An exposed β-strand edge beside a row of greasy helical side chains poses a double problem: a binder must supply backbone hydrogen bonds in the right register while covering nonpolar surface without stranding polar groups. That is the task at this site on an ANTAR domain-containing protein from Micrococcaceae. The structures here are computed, and every outcome rests on a prediction about the interface rather than a measured affinity.

The target sequence is: MVTRADALQYELGQGPCLTAWAMEETVIVRDVETDPRWPDWTDAVKGMPIHAVVSTPLIAEQECIGALKIYSDRAGAFDEDEARVLELFAAPAATLLANIQASEAPHRISEALAESLHSRDLVNRACGILMQRHSLTVDMALAELMRRARQQNSTLGQISADLVAGIPAALD

The starting design, an 80-residue minibinder, is: QSVSDYRKSFIDDNGNDVTVPASVDPSGDFIDVVMKVEIDDDDDPSTMYIVLRAPYTPNFDEDIFDQIVALLRSLLRLLQ

Structure prediction before any mutation:
């Protein structure tokens, strides 16, 4: 159940984990049913026992290389206290993950890591552009990027790359 | 927390089992580590999950993985 709720964010291109990843900040969802930030994701997980979320990025050497999250079947289960605990564990977890990656053959690891981080960097920069140009909140900017990706049958990374390069999207 | 659980998390839950080492699919797959906690409060039982997701790495260092699991178990104890 939780694995599906977590994976749905990546399939829908929206959710607390993607927002934490894009903004490189911890996201707290006190009550999934009342939080308006990700309407497609909250509709998809309706009826699942997922009512509170904290998601924090795993950052090593100023790069996000993963995400650490907690889920509860209770609304109100998490507040800033749990978020701070999660952040305390995210730092050593990121270090351990970076050590795994450093022990790989540099060519293969570097390519996979570079592609993952490049897409995230482009999404962050594209969100910033949309926030500035259209006076959007971060969540609205990310939702707009996801909408454009769906409408153009493209990836979030590709839409973001086009926007960062200064190439107007067809639906801009 | 077997190697097979690791590799199953790299494949979409939509039904493709990993039957070989995932070293042959580098394109954006993830590693998921999932822990479930059932909080047995007589008045108010609840369930919590810890999920760590990272990009797949073919070099599986068991010592580093064991340290990640131990770290997540420590997190679990603090959140209970």
């Amino acid at each position: 159940m939780v694995t599906r709720a977590d994976a749905l964010q990546y399939e829908l291109g929206q959710g607390p984990c993607l927002t934490a990843w894009a903004m490189e900040e911890t996201v707290i969802v006190r009550d999934v049913e009342t939080d308006p930030r990700w309407p497609d994701w909250t509709d998809a997980v309706k009826g699942m026992p997922i009512h509170a979320v904290v998601s924090t990025p795993l950052i090593a050497e100023q790069e996000c290389i993963g995400a650490l999250k907690i889920y509860s079947d209770r609304a109100g289960a998490f507040d800033e206290d749990e978020a701070r605990v999660l952040e305390l564990f995210a730092a050593p977890a990121a270090t351990l993950l970076a050590n795994i990656q450093a022990s790989e053959a540099p060519h293969r690891i570097s390519e996979a890591l570079a592609e993952s981080l490049h897409s995230r960097d482009l999404v962050n920069r594209a969100c910033g552009i949309l926030m500035q140009r259209h006076s959007l909140t971060v969540d609205m900017a990310l939702a707009e990027l996801m909408r454009r990706a769906r409408q153009q049958n493209s990836t979030l990374g590709q839409i973001s790359a086009d926007l960062v390069a200064g190439i107007p999207a067809a639906l801009d | 927390q077997s190697v097979s659980d690791y590799r199953k998390s790299f494949i979409d839950d939509n039904g493709n089992d990993v039957t070989v080492p995932a070293s042959v699919d580098p394109s954006g797959d993830f590693i998921d580590v999932v822990m479930k906690v059932e909080i047995d409060d007589d008045d108010d039982p609840s369930t919590m999950y810890i999920v760590l997701r990272a990009p797949y790495t073919p070099n599986f260092d068991e010592d580093i993985f064991d340290q990640i699991v131990a770290l997540l178990r420590s997190l679990l104890r603090l959140l209970q």

The binder's fourth strand pairs with the target's backbone at Ala67, Lys69, Tyr71 and Asp73, while its helix lies across the target's Val85, Phe89, Leu96 and their neighbors. Each trial begins from the best design so far and is compared with it.

The first trial combines Val51→Thr and Leu79→Phe in the binder. Val51, in the pairing strand, shares a backbone hydrogen bond with the target's Lys69 and rests against Lys69 and Tyr71. Leu79, in the helix, touches the target's Ile70 and Glu82. The pair is likely a setback for predicted binding, so the starting design stays. Phe79 keeps the same partners. Thr51 retains the backbone bond and gains a hydrogen bond to the target's Asp6, but gives up packing against Lys69, and the binder's Arg53 loses its salt bridge to Asp6. The new bond may be poor compensation, although either replacement could be responsible.

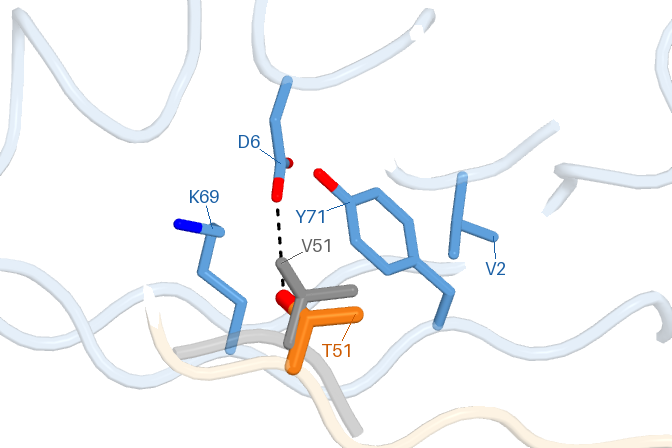
Val51→Thr near the target's Val2, Asp6, Lys69 and Tyr71, with the old side chain gray, the new one orange and target residues blue. Throughout, dashed lines are the polar contacts of just the one model drawn; the text counts only contacts that most of the models share.

Next come Asp29→Leu and Leu78→Arg. The binder's Asp29 sits in a loop with no consistent target contact, while Leu78 lies against the target's Val85 and Phe89. Per the model, binding moves upward, and both replacements are carried forward. The binder repositions, Leu29 reaches the target's Ser116, and the binder's Leu75 adds contact with Val85. Arg78 keeps leucine's partners, plausibly because its hydrocarbon stem can cover them while its charged tip stays in water. The extra nonpolar contact may explain the gain, but neither replacement can be credited alone.

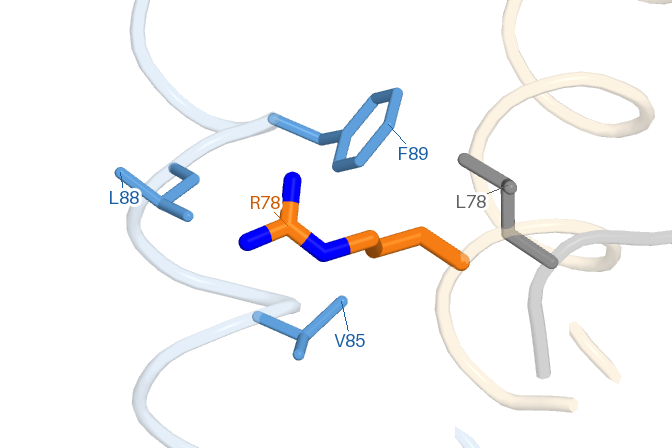
Leu78→Arg beside the target's Val85, Leu88 and Phe89, with the old binder overlaid on the new pose.

The third trial makes Asn14→Ile and Ile50→Glu. The binder's Asn14 is a loop residue without a regular partner, and Ile50, in the pairing strand, sits against the target's Ile70. The computed call is greatly weakened binding, and the pair is dropped. The model cannot place this variant reliably, so there are no new contacts to interpret. Pressing a carboxylate against isoleucine would strip away its water and offer nothing in return, which makes Glu50 a reasonable suspect, though Ile14 may contribute.

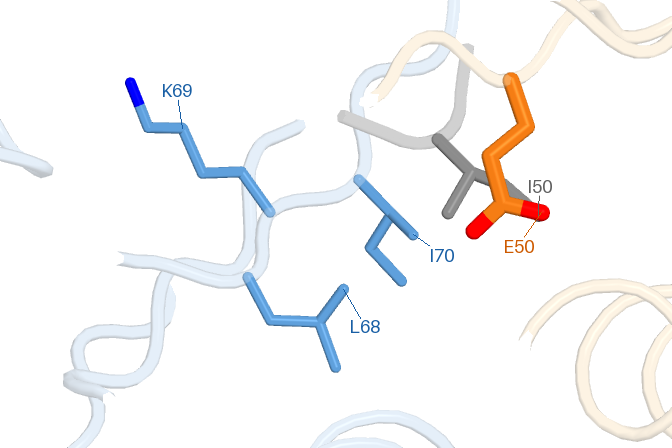
Ile50→Glu near the target's Leu68, Lys69 and Ile70, with the variant overlaid on the earlier design's pose.

Now take Ile50→Asn with Ile64→Lys. The binder's Ile50 again starts against the target's Ile70, and Ile64, in the helix, meets the target's Ile100. This combination is expected to worsen binding sharply and is set aside. Lys64 still reaches Ile100, but Asn50 only grazes Lys69 and Ile70. The binder shifts, picking up contacts with the target's Gln101 while its Leu52 leaves the target's Leu97. Both replacements put polar groups where hydrocarbon met hydrocarbon, a plausible cost that cannot be divided between them.

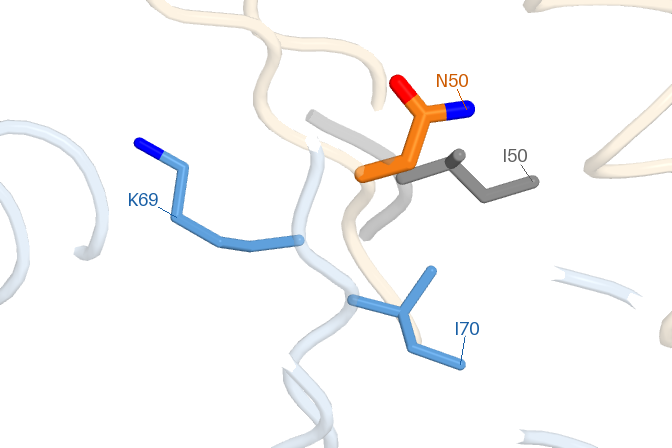
Ile50→Asn beside the target's Lys69 and Ile70, with the old binder overlaid on the new pose.

Leu71→Phe alters a binder helix residue that touches the target's Pro92 and Ala93. In the prediction it seems not to matter for binding, and leucine stays. The ring keeps those partners and also reaches Leu68, Phe89 and Leu96. However, the binder moves, and its Gln67 and Ser74 lose hold of Leu96 and Phe89, respectively. The larger side chain may simply be taking over surface that its neighbors already covered.

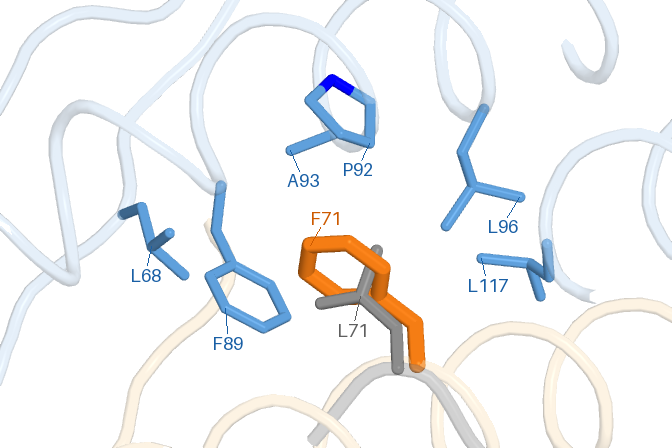
Leu71→Phe among the target's Leu68, Phe89, Pro92, Ala93, Leu96 and Leu117, with the old binder overlaid on the new pose.

Glu62→Gln removes a charge from the binder's helix at a position with no lasting target contact. It is likely a step back in modelled binding and is not kept. Gln62 finds no partner either, yet the pose changes. The binder's Ile64 and Ile68 gain contacts along the target's helix, while Arg53 loses a hydrogen bond to the target's Tyr10 and Leu75 leaves Val85. Any effect is presumably indirect, since the contacts at position 62 do not explain it.

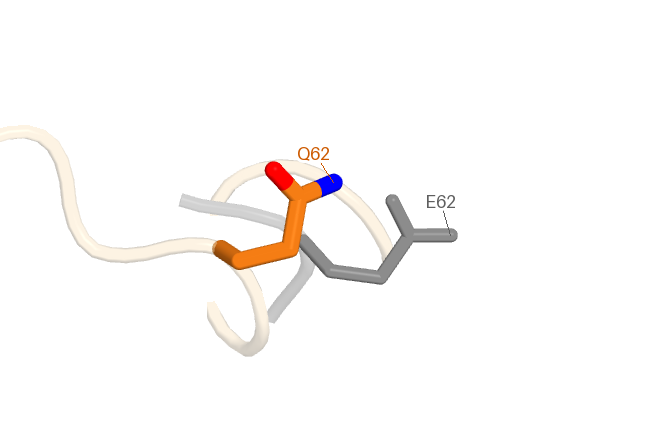
Glu62→Gln, with the old binder overlaid on the new pose and no target residue near enough to draw.

Pro45→Leu falls in the loop leading into the binder's pairing strand, where the proline currently has no stable target contact. Predicted binding moves neither up nor down, so proline remains. The pose shifts and Leu45 makes a backbone hydrogen bond to the target's Arg74. Proline made such a bond in the starting design, which suggests that it depends on loop placement more than on the side chain.

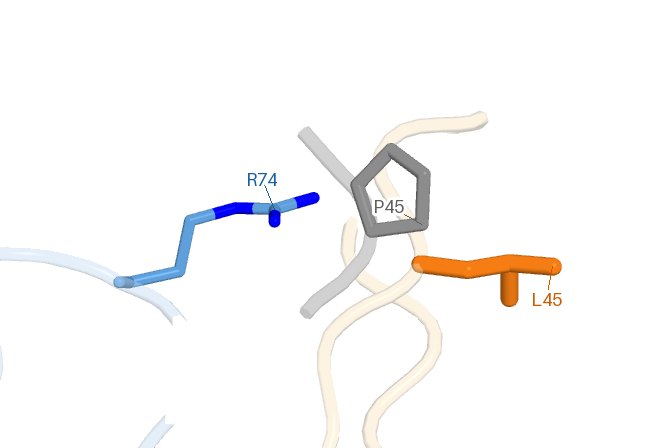
Pro45→Leu next to the target's Arg74.

Asn14→Ala returns to a binder loop residue that makes no dependable contact with the target. Here the model calls binding weakened, and asparagine is retained. Ala14 merely brushes the target's Glu11, and the binder shifts, again losing the Arg53 bond to Tyr10 and the Leu75 contact with Val85 while gaining contacts elsewhere. Asparagine often stabilizes turns, so it may help shape the binder. This result is also a reason not to blame the third trial entirely on Glu50.

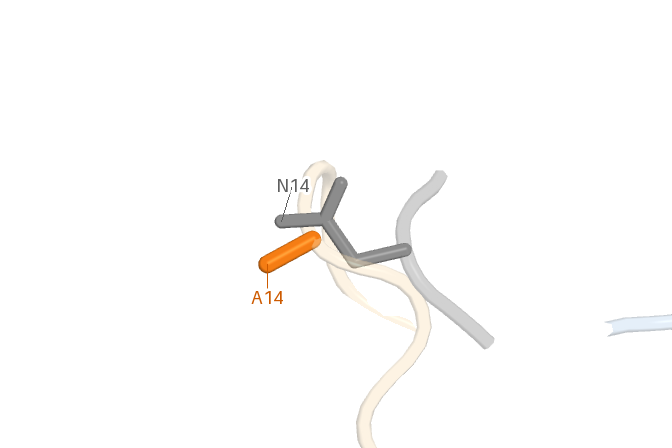
Asn14→Ala, with the old binder overlaid on the new pose and no target residue near enough to draw.

Consider Ala54→Trp, at the end of the binder's pairing strand, where alanine's methyl group touches the target's Leu97. The replacement is predicted to improve binding, and it joins Leu29 and Arg78 in the best design so far. Trp54 has the same partner, Leu97. Its broad indole ring probably covers more of this nonpolar surface than a methyl group can. Because it is the only change, the gain can be assigned to it.

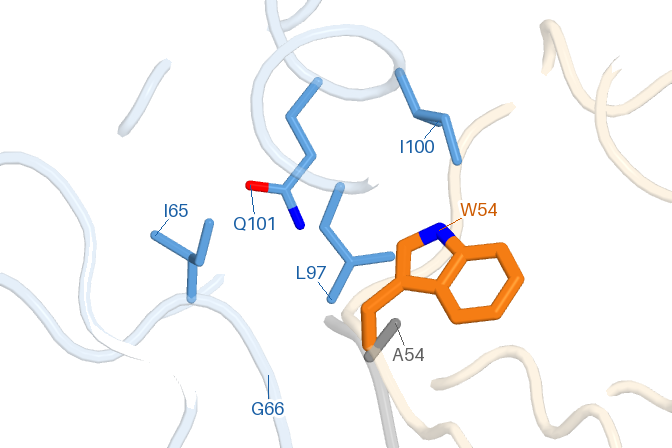
Ala54→Trp near the target's Ile65, Gly66, Leu97, Ile100 and Gln101.

Pro21→Ser lies in the binder's second strand, where proline does not engage the target. It seems to make no difference to computed binding and is not adopted. Serine makes no consistent contact either, so the interface probably feels little of the change.

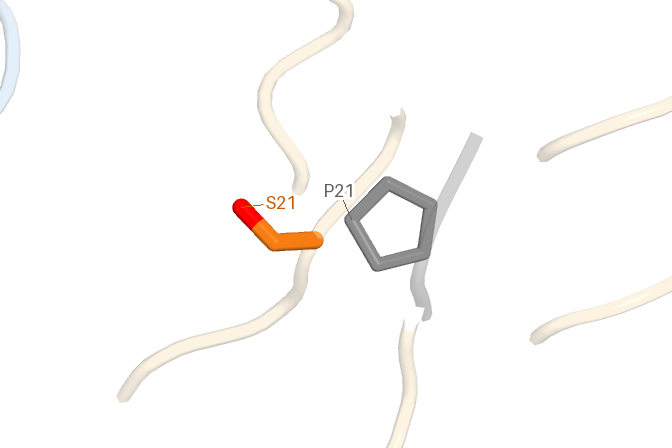
Pro21→Ser, with no target residue near enough to draw.

Asp43→Gly removes a side chain from a binder loop position that has no regular target partner. For predicted binding it is likely a wash, and aspartate stays. Gly43 is equally unengaged. The neighboring Asp44 is the residue that forms a salt bridge with the target's Arg74, which may be why the charge at 43 is dispensable.

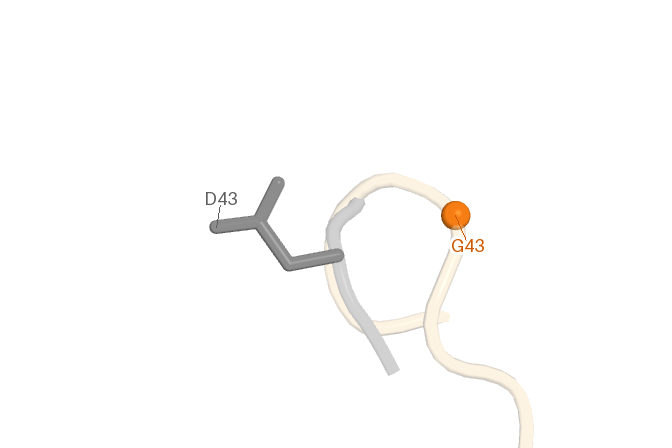
Asp43→Gly, with no target residue near enough to draw.

Another trial pairs Phe30→Ile with Leu75→Ile. Phe30, in the binder's third strand, leans on the target's Tyr10, and Leu75 nestles among the target's Leu68, Val85, Leu86 and Phe89. According to the model, binding falls steeply, and neither replacement is kept. Ile30 loses Tyr10, Ile75 holds only Leu68 and Phe89, and the binder's Leu71 slips off Phe89 and Pro92. Isoleucine branches closer to the backbone than leucine and may fit this pocket less well, but the lost aromatic contact could matter as much.

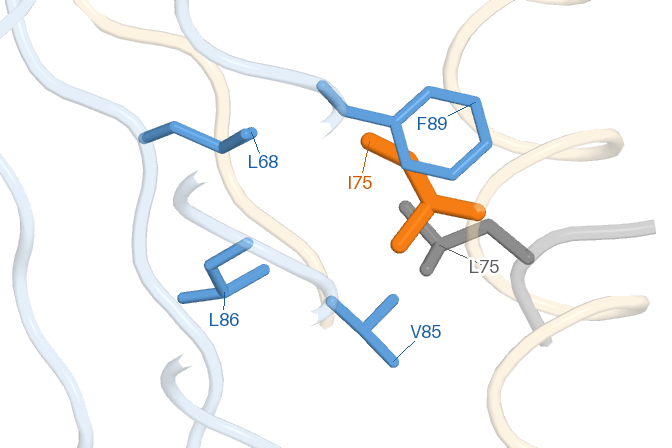
Leu75→Ile among the target's Leu68, Val85, Leu86 and Phe89.

Ile50→Tyr and Leu75→Phe enlarge the binder residue against the target's Ile70 and the one among Leu68, Val85, Leu86 and Phe89. The prediction is much weaker binding, so the best design so far stands. Tyr50 still meets Ile70, and Phe75 trades Leu68 for Ile70. Some contacts appear elsewhere, but the binder's Thr57 leaves the target's Ile100 and its Leu79 leaves Glu82. With both rings converging on Ile70, crowding is a possible cause, though neither is tested alone.

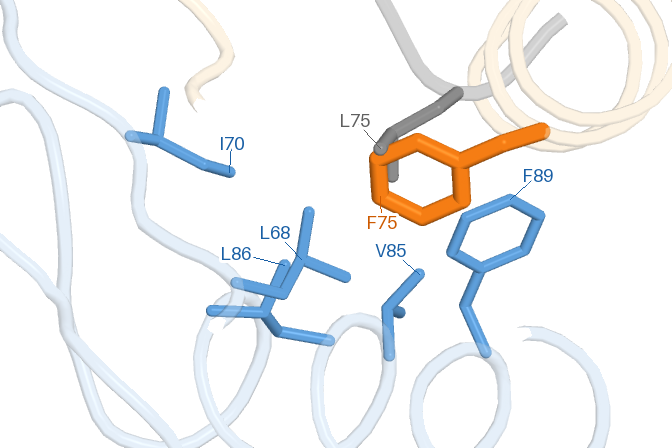
Leu75→Phe among the target's Leu68, Ile70, Val85, Leu86 and Phe89.

With Leu72→Tyr, the change is at a binder helix residue that only skims the target's Leu68. It is expected to worsen binding and is discarded. Tyr72 makes the same glancing contact, so the interface offers no clear explanation. The larger, more polar ring might disturb the binder's own packing.

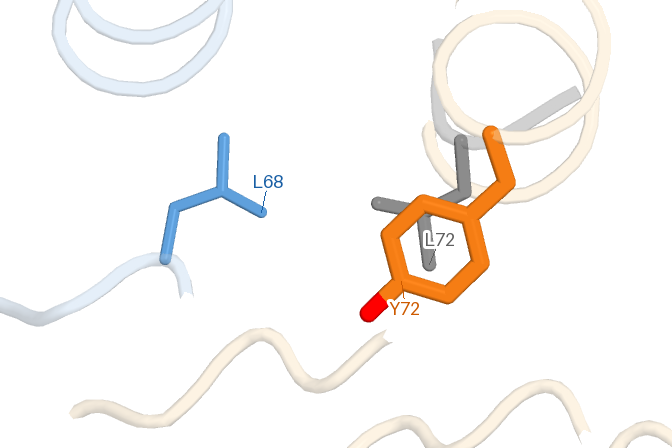
Leu72→Tyr near the target's Leu68.

Arg78→Lys swaps one long cation for another at a binder position now resting on the target's Phe89. It seems to leave modelled binding much as it is, and arginine stays. Lys78 touches Val85 and Phe89, as leucine originally did. All three side chains offer a stretch of hydrocarbon, which is probably what this surface uses.

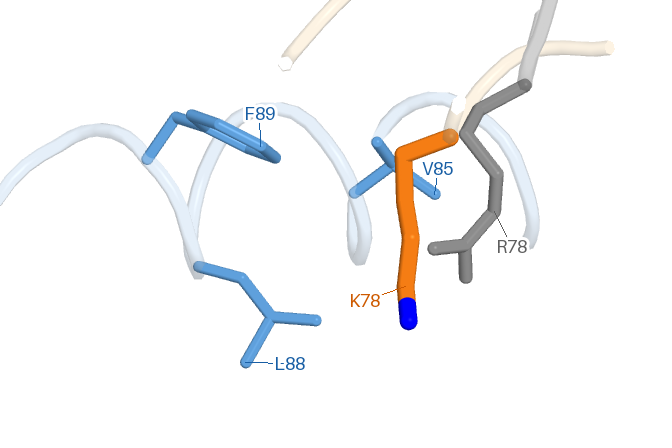
Arg78→Lys beside the target's Val85, Leu88 and Phe89.

The overall best design carries Asp29→Leu, Leu78→Arg and Ala54→Trp, with Leu29 now resting against the target's Ala112. Its interface is confidently modelled, and its predicted binding is far better than that of the starting design.

Its sequence is: QSVSDYRKSFIDDNGNDVTVPASVDPSGLFIDVVMKVEIDDDDDPSTMYIVLRWPYTPNFDEDIFDQIVALLRSLLRRLQ

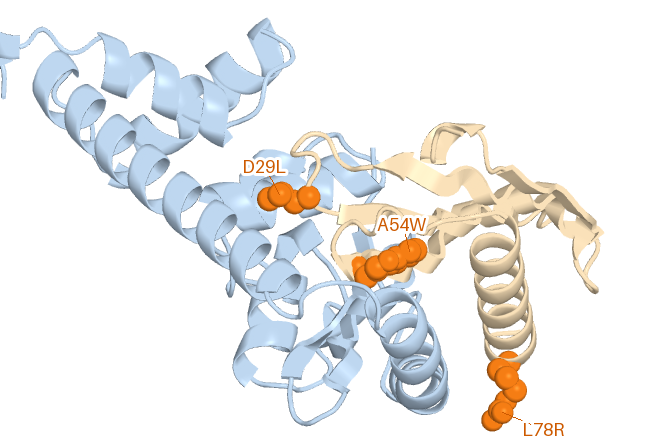
The final complex, with the target pale blue, the binder pale orange and side chains that differ from the start as orange spheres.

For this target, the predictions favor a strand that pairs with the backbone from Ala67 to Asp73, flanked by well-fitted nonpolar side chains. The clearest gain comes from a large aromatic at binder position 54, over the target's Leu97. The favored design also keeps Ile50 against Ile70, Leu75 in the pocket around Leu68, Leu86 and Phe89, and Phe30 against Tyr10, although the evidence for each comes from paired replacements. Position 71 accepts leucine or phenylalanine. Position 78 accepts arginine or lysine, and Leu29 with Arg78 is favored as a pair.

The predictions argue against polar or bulky residues at 50, reshaping Leu75, tyrosine at 72, and combining Thr51 with Phe79. Residues with little target contact also deserve care: positions 21, 43 and 45 tolerate the replacements tried, but changing Asn14 or Glu62 lowers predicted binding.